# Fitting a minibinder to the helix and strand of an SCP domain

This site asks a binder to satisfy three kinds of chemistry at once. Exposed arginines offer positive charge, a strand offers backbone hydrogen bonds, and between them a helix presents a largely nonpolar patch that needs covering. The target is an SCP domain-containing protein from Nitriliruptoria, and the binder is an 81-residue miniprotein. All structures and binding effects described here come from computation, not from experiment.

Target sequence: MTAVRSVVRRHLAIVLVLTLSVPMFSQPAAAADSRRAGEIRSHMEYLINRARARRGLRRLRVNSKTQYWARDHALRMKRRRAVFHDPNLRNEIPRGCQAWAENVARTTASNAARSAMTMFMNSSSHRSNILSRRMTHMGIGVAKGGNYTYIVQRFIDR

Starting binder: MSEEQRETLEAIKELAKDMKKGIKKAKDPEKLEKELKEIMKDVDEAMANDKAEKKRKRAVKKFMKLMAKLNSQGLGPFEMI

Predicted complex (target, then binder):
Amino acid sequence: MTAVRSVVRRHLAIVLVLTLSVPMFSQPAAAADSRRAGEIRSHMEYLINRARARRGLRRLRVNSKTQYWARDHALRMKRRRAVFHDPNLRNEIPRGCQAWAENVARTTASNAARSAMTMFMNSSSHRSNILSRRMTHMGIGVAKGGNYTYIVQRFIDR
Amino acid sequence: MSEEQRETLEAIKELAKDMKKGIKKAKDPEKLEKELKEIMKDVDEAMANDKAEKKRKRAVKKFMKLMAKLNSQGLGPFEMI
């Protein structure tokens, strides 16, 4: 107990107080925007699968490559302050996919995932992508910039 | 009216608040303000009356057209492709 006592005392004081507290309180505005974007992404994933479940469709799984590059495209739309499809999409999904689709948007709404999801579902081409029976996976990208939240939905058959 | 249809009208009401800001900066703000007012009348009537399906569809369609007008000037609260 004596040797364990002294080691535990030093480790607890160093690790618990300094490491956990300081980084969380000093995050810059860009990091807060990135964290907010991650929350919107998760909310959009939920809303997509809720809409599909209401219609008896299979749940879409997240594909990590597709989601990584969906975020990259959302950042590109943010940087350019424009909404546009990615002409390089085919190279940003797993090899062997036979079908893929993309919905893109930006919104000023505070409930960005809800607003974008609702508007996509009221557009026949965008709704068809979300409700496609052939798709098995999704990748969602979100970026916040200025007034806008930029949103990318990608769907693939894997 | 379904839950999804009510959610649509609620989303339109939220975006309409943001749209007023863009309309004030738009080329013909009084005309666009009048268009938005007519749309919101249809939204309110559709929310009050489950049998007002024609007004709901019309409100959604007109709202999307008004959004496109604002987006052409870089002023829309929502744009999708």
């Amino acid at each position: 107990m004596t040797a364990v006592r002294s080691v535990v005392r030093r480790h607890l004081a160093i690790v618990l107080v300094l490491t956990l507290s300081v980084p969380m309180f000093s995050q810059p505005a860009a990091a807060a925007d990135s964290r907010r974007a991650g929350e919107i992404r998760s909310h959009m994933e939920y809303l997509i699968n809720r809409a599909r479940a209401r219609r008896g469709l299979r749940r879409l799984r997240v594909n990590s490559k597709t989601q990584y590059w969906a975020r990259d495209h959302a950042l590109r739309m943010k940087r350019r302050r424009a909404v546009f499809h990615d002409p390089n999409l085919r190279n940003e999904i797993p090899r062997g996919c036979q079908a893929w689709a993309e919905n893109v948007a930006r919104t000023t709404a505070s409930n960005a995932a809800r607003s974008a999801m609702t508007m996509f579902m009221n557009s026949s081409s965008h709704r068809s992508n979300i409700l496609s029976r052939r798709m098995t996976h999704m990748g969602i990208g979100v970026a916040k910039g200025g007034n806008y939240t930029y949103i990318v939905q990608r769907f693939i058959d894997r | 009216m379904s839950e999804e249809q009510r959610e649509t009208l609620e989303a339109i009401k939220e975006l309409a608040k943001d749209m007023k800001k863009g309309i004030k900066k738009a080329k013909d703000p009084e005309k666009l303000e009048k268009e938005l007012k007519e749309i919101m009348k249809d939204v309110d009537e559709a929310m009050a009356n489950d049998k007002a399906e024609k007004k709901r569809k019309r409100a959604v369609k007109k709202f999307m057209k008004l959004m496109a007008k604002l987006n052409s000037q870089g002023l829309g609260p929502f744009e999708m492709i």

In the starting model, binder E3, E4 and E7 on helix 1 form salt bridges with the target's arginine cluster, R50, R54 and R55. Binder T8, A11 and L15, with M64 from helix 3, rest against the target helix at T118 and M119. The binder's C-terminal strand, F78 to I81, pairs with the target strand at V104 and R106.

Each mutant is made from, and compared with, the best design so far, called the reference. Replacements are always in the binder.

## 1. F78->L

With F78->L, predicted binding is stronger. Binder position 78 begins the strand and points between the target's strand and helix, where phenylalanine contacts A105, T107, A116 and M119. Leucine keeps the last three, gives up A105 and reaches S115, while binder M80 loses its contact with target S123.

Both side chains are hydrophobic, so the difference is probably one of shape: a smaller, branched group may settle against the helix more easily than a flat ring. This mutant becomes the reference.

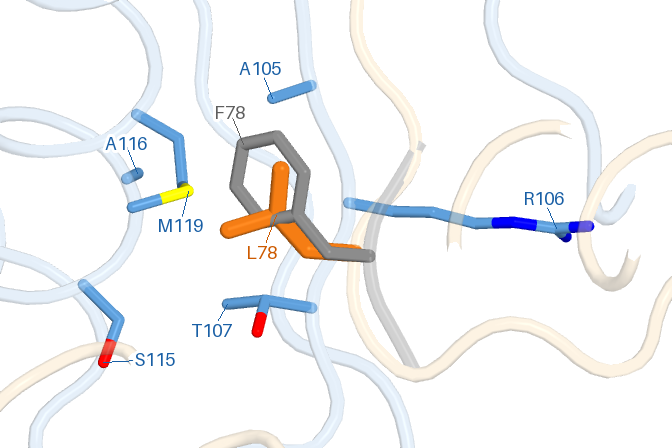
F78->L beside target A105, T107, S115, A116 and M119, with the old side chain gray, the new one orange and target residues blue. Here and below, any dashes link polar atoms that lie close in one sampled model; the text follows the consensus of the predictions, so the two can differ.

## 2. I81->M

I81->M leaves predicted binding essentially unchanged. The binder's last residue lies against target V83 and H85, and its backbone hydrogen-bonds to V104 and H126. Methionine preserves all of this, adding a contact with F84 and a backbone hydrogen bond to H85. The additions bring no evident gain, perhaps because a flexible chain end benefits little from extra reach. The reference keeps I81.

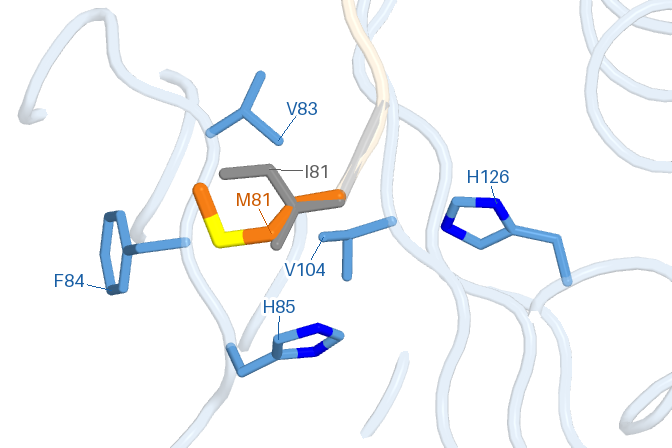
I81->M with target V83, F84, H85, V104 and H126.

## 3. M64->I

The M64->I mutant ranks level with the reference. In the reference, this methionine on binder helix 3 only grazes target M119 and N122, and isoleucine does the same. Exchanging a flexible hydrophobe for a branched one seems to matter little so far out on the rim, and M64 stays.

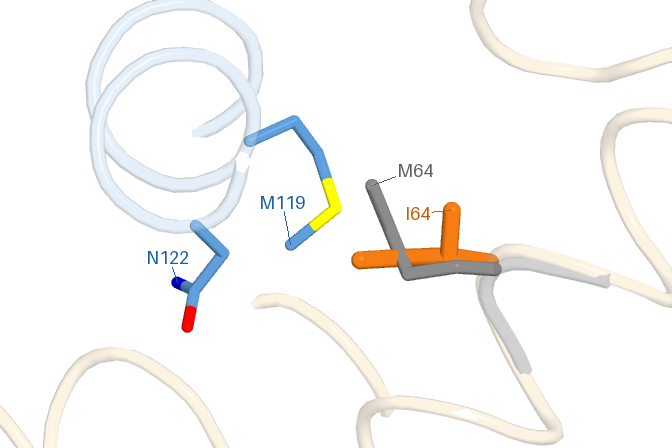
M64->I near target M119 and N122.

## 4. I81->T

By the model, I81->T is about as likely to bind as the reference. Threonine keeps the contact with target V83 but no longer leans on H85. Its backbone still hydrogen-bonds to V104 and H126, and now to H85 too. That a smaller, polar residue serves equally well suggests the main chain does much of the work here. The replacement is not kept.

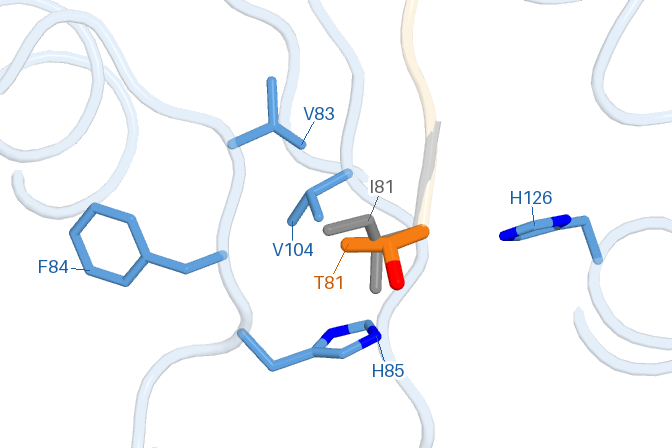
I81->T with target V83, H85, V104 and H126.

## 5. M67->L

Predicted binding holds steady with M67->L. Methionine reaches from binder helix 3 to target M119, whereas the shorter leucine makes no consistent contact with the target. The lost contact appears dispensable, possibly because binder L15 and L78 also cover M119. The reference retains M67.

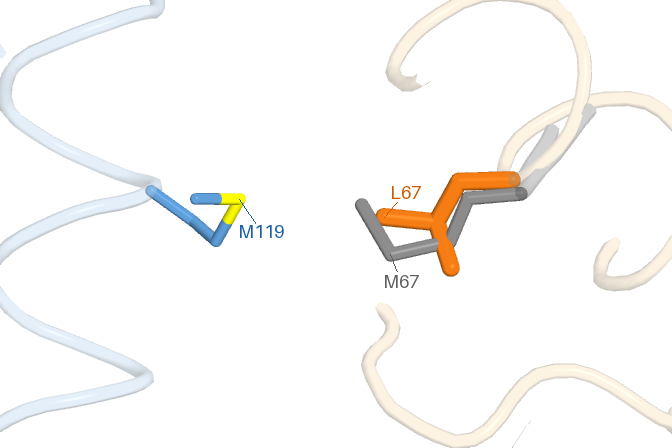
M67->L near target M119.

## 6. I12->V

I12->V is predicted to bind neither better nor worse. Isoleucine on binder helix 1 only brushes target M119, as does valine, which is a methylene smaller. Elsewhere, binder M64 comes to rest against target N122. These look like minor adjustments at the edge of the patch, and I12 remains.

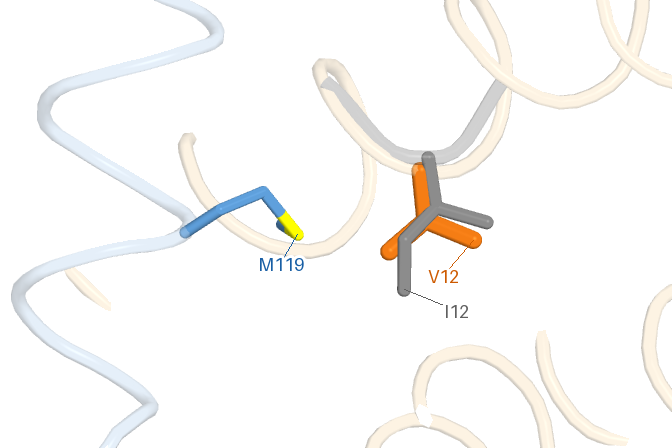
I12->V near target M119.

## 7. E79->K

The charge reversal E79->K makes no appreciable difference to predicted binding. Glutamate on the binder strand touches target V83 and pairs with R106 through both a backbone hydrogen bond and a salt bridge. Lysine loses the salt bridge but keeps the rest, and binder M80 regains target S123.

One might expect a penalty for placing lysine beside arginine. Both are long and flexible, however, so their charges may simply move apart while the strands stay paired. E79 is retained.

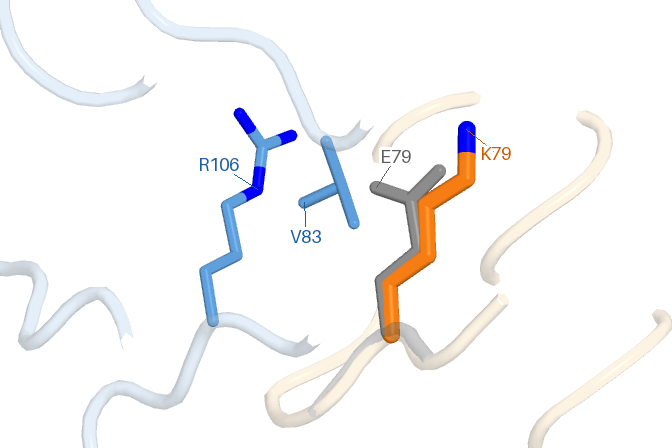
E79->K with target V83 and R106.

## 8. E14->W

E14->W ranks alongside the reference. On binder helix 1, glutamate hydrogen-bonds to target S110 and to the backbone of S110 and N111. Tryptophan gives up those bonds and lies against N111 and R114 instead. A broad ring is a reasonable neighbor for arginine, and the new surface contact may roughly offset the lost polar ones. The reference keeps E14.

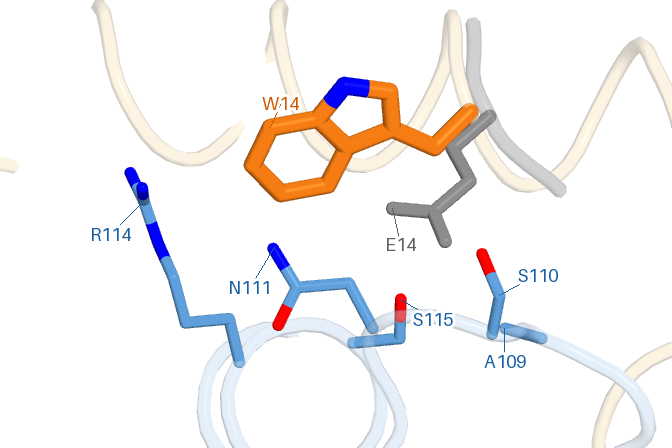
E14->W beside target S110, N111 and R114.

## 9. E79->L

With E79->L, predicted binding is about the same. Like lysine, leucine forfeits the salt bridge to target R106 while preserving the backbone bond and the V83 contact, and binder M80 again reaches target S123. Negative, positive and neutral side chains all perform alike, which suggests that strand pairing matters more than charge at this position. E79 stays.

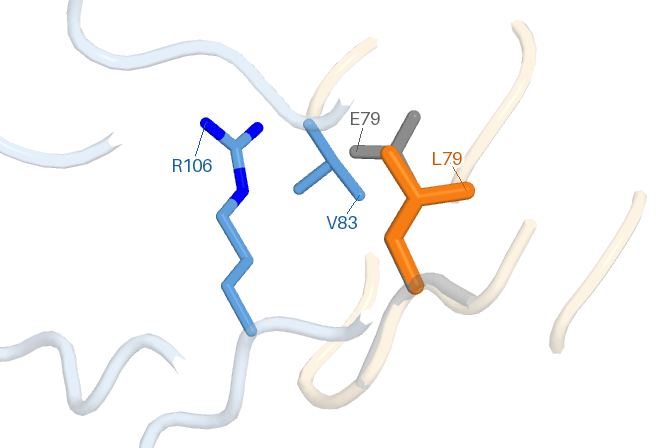
E79->L with target V83 and R106.

## 10. A11->S

A11->S does not shift the ranking. Alanine on binder helix 1 sits against target T118, and serine keeps that contact while adding a hydrogen bond to the same residue. A hydroxyl must shed water to make such a bond, so the net return may be small. The replacement is not carried forward.

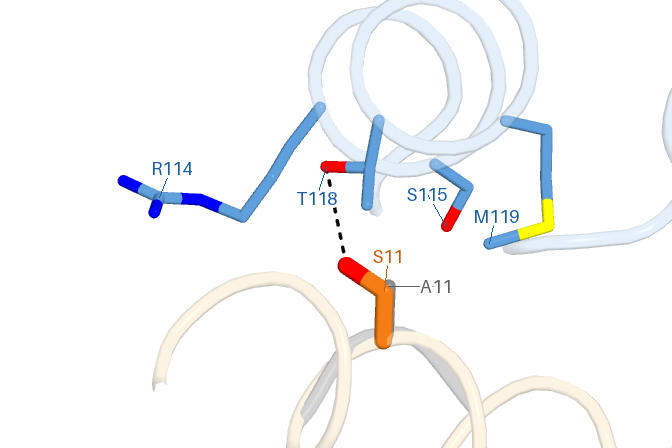
A11->S facing target R114, S115, T118 and M119.

## 11. E10->L

The model finds E10->L no more or less likely to bind. Glutamate on binder helix 1 is only at the fringe of target R114, and leucine has no lasting contact with the target. There seems to be little ionic attraction to lose and no nonpolar surface within easy reach. E10 remains.

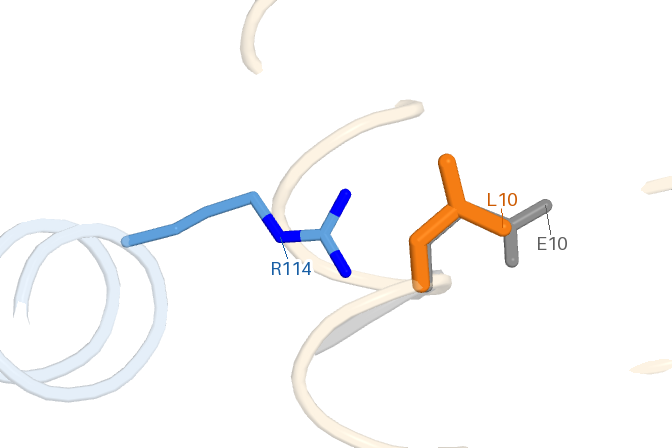
E10->L near target R114.

## 12. A11->V

A11->V is predicted to bind better. Where alanine meets only target T118, valine also reaches R114 and S115. The surroundings adjust: binder E7 exchanges its salt bridge with target R54 for one with R114, binder L15 loses target S115, and binder M67 loses target M119.

The likely explanation is that valine's two methyl groups fill space against the target helix that alanine leaves open. This fits the result with serine, which adds polarity but little bulk, although the rearranged salt bridge may also contribute. This mutant, carrying V11 and L78, becomes the reference.

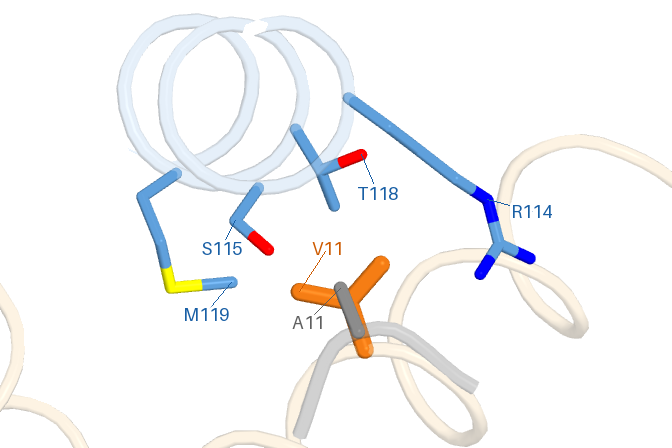
A11->V facing target R114, S115, T118 and M119.

## 13. D18->K

Predicted binding is effectively the same after D18->K. Aspartate on binder helix 1 hydrogen-bonds to T108 in a target loop, while lysine merely skims T108, A109 and S110. The bond may be worth little because water can readily take its place. The reference keeps D18.

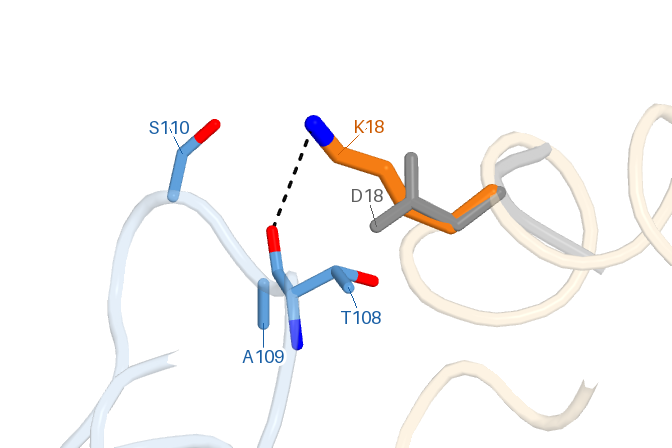
D18->K beside target T108, A109 and S110.

## 14. I81->L

The I81->L mutant ranks on a par with the reference. In the current reference, isoleucine contacts target V83 and H85, with backbone hydrogen bonds to H85, V104 and H126. Leucine reproduces the whole pattern, so the position of the side-chain branch appears unimportant. I81 stays.

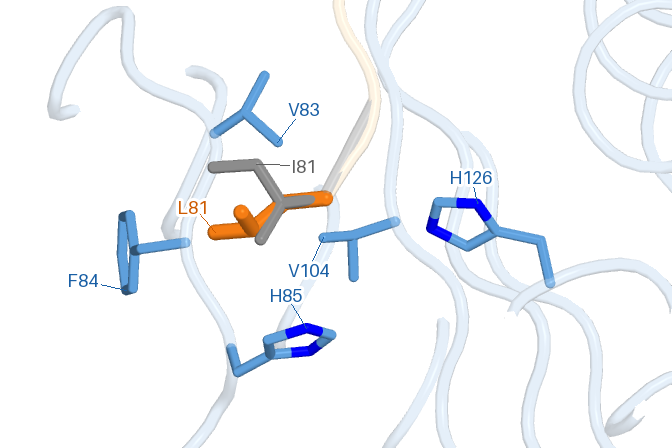
I81->L with target V83, H85, V104 and H126.

## 15. I81->F

I81->F neither strengthens nor weakens predicted binding. The ring lies against target V83 and H85, as isoleucine does. The backbone bonds to V104 and H126 persist, the one to H85 drops out, and binder M67 regains target M119. Every residue tried here preserves the V104 and H126 bonds, which may explain the tolerance. The replacement is not kept.

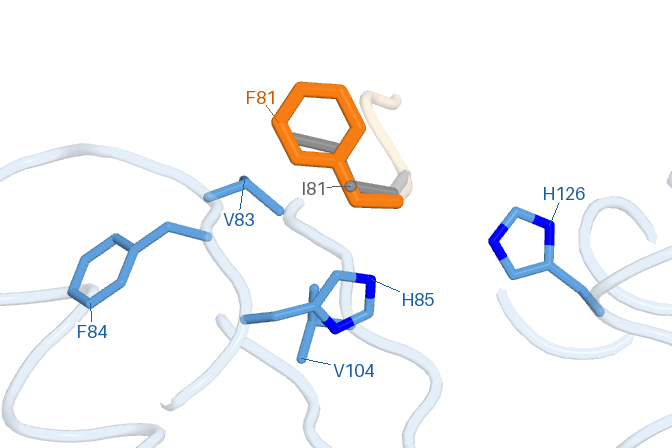
I81->F with target V83, H85, V104 and H126.

## 16. M64->E

For M64->E, the ranking again stays where it is. Methionine makes only glancing contact with target M119 and N122, whereas glutamate settles against M119. The backbone of binder G76 gains a hydrogen bond to target Y148, while binder E4 loses its nonpolar contact with target R54 and binder L78 loses target A116. These changes may cancel, and tolerance of a charge is consistent with a partly exposed position. M64 is retained.

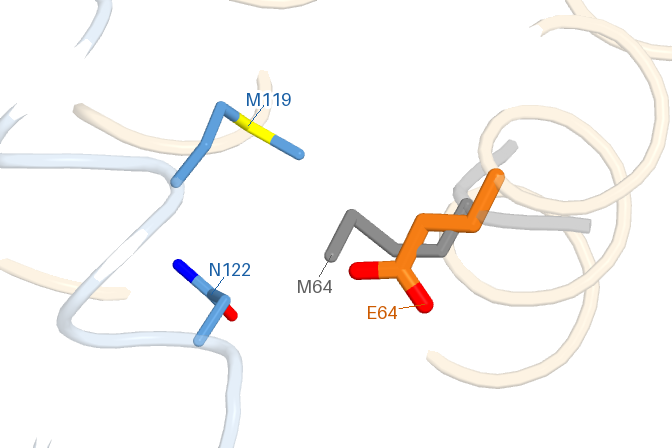
M64->E near target M119 and N122.

## The final design

The best design overall is mutant 12, which combines F78->L and A11->V. It ranks far higher than the starting binder, and its interface is predicted with confidence.

Final binder: MSEEQRETLEVIKELAKDMKKGIKKAKDPEKLEKELKEIMKDVDEAMANDKAEKKRKRAVKKFMKLMAKLNSQGLGPLEMI

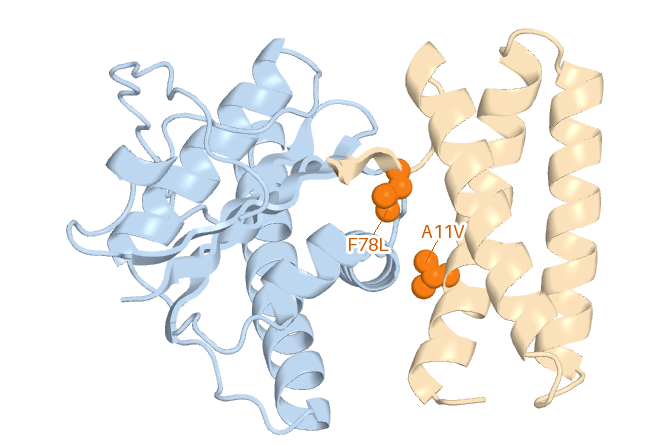
The final complex, with the target pale blue, the binder pale orange and the side chains that differ from the start as orange spheres.

## What this target wants from a binder

The predictions favor well-fitted aliphatic side chains against the target helix from R114 to M119. At binder position 11, valine is preferred to alanine or serine, and at 78, leucine is preferred to phenylalanine. One replacement adds bulk and the other removes it, so fit appears to count for more than size. Binder T8, L15 and M80 extend this contact surface, though none is varied here.

The modelled interface also rests on backbone hydrogen bonds from binder P77, E79 and I81 to the target's V104 to T108 segment, with varied side chains tolerated at 79 and 81. Acidic binder residues E3, E4 and E7 meet target R50, R54, R55 and R114, an arrangement that is sensible to preserve but is not tested directly.

No replacement ranks clearly lower, so what to avoid is mostly a matter of missed gains: an undersized residue at 11, phenylalanine at 78, and reliance on any one peripheral contact. The replacements tried at binder positions 10, 12, 14, 18, 64 and 67 leave predicted binding about where it is, even when they visibly make or break an interaction.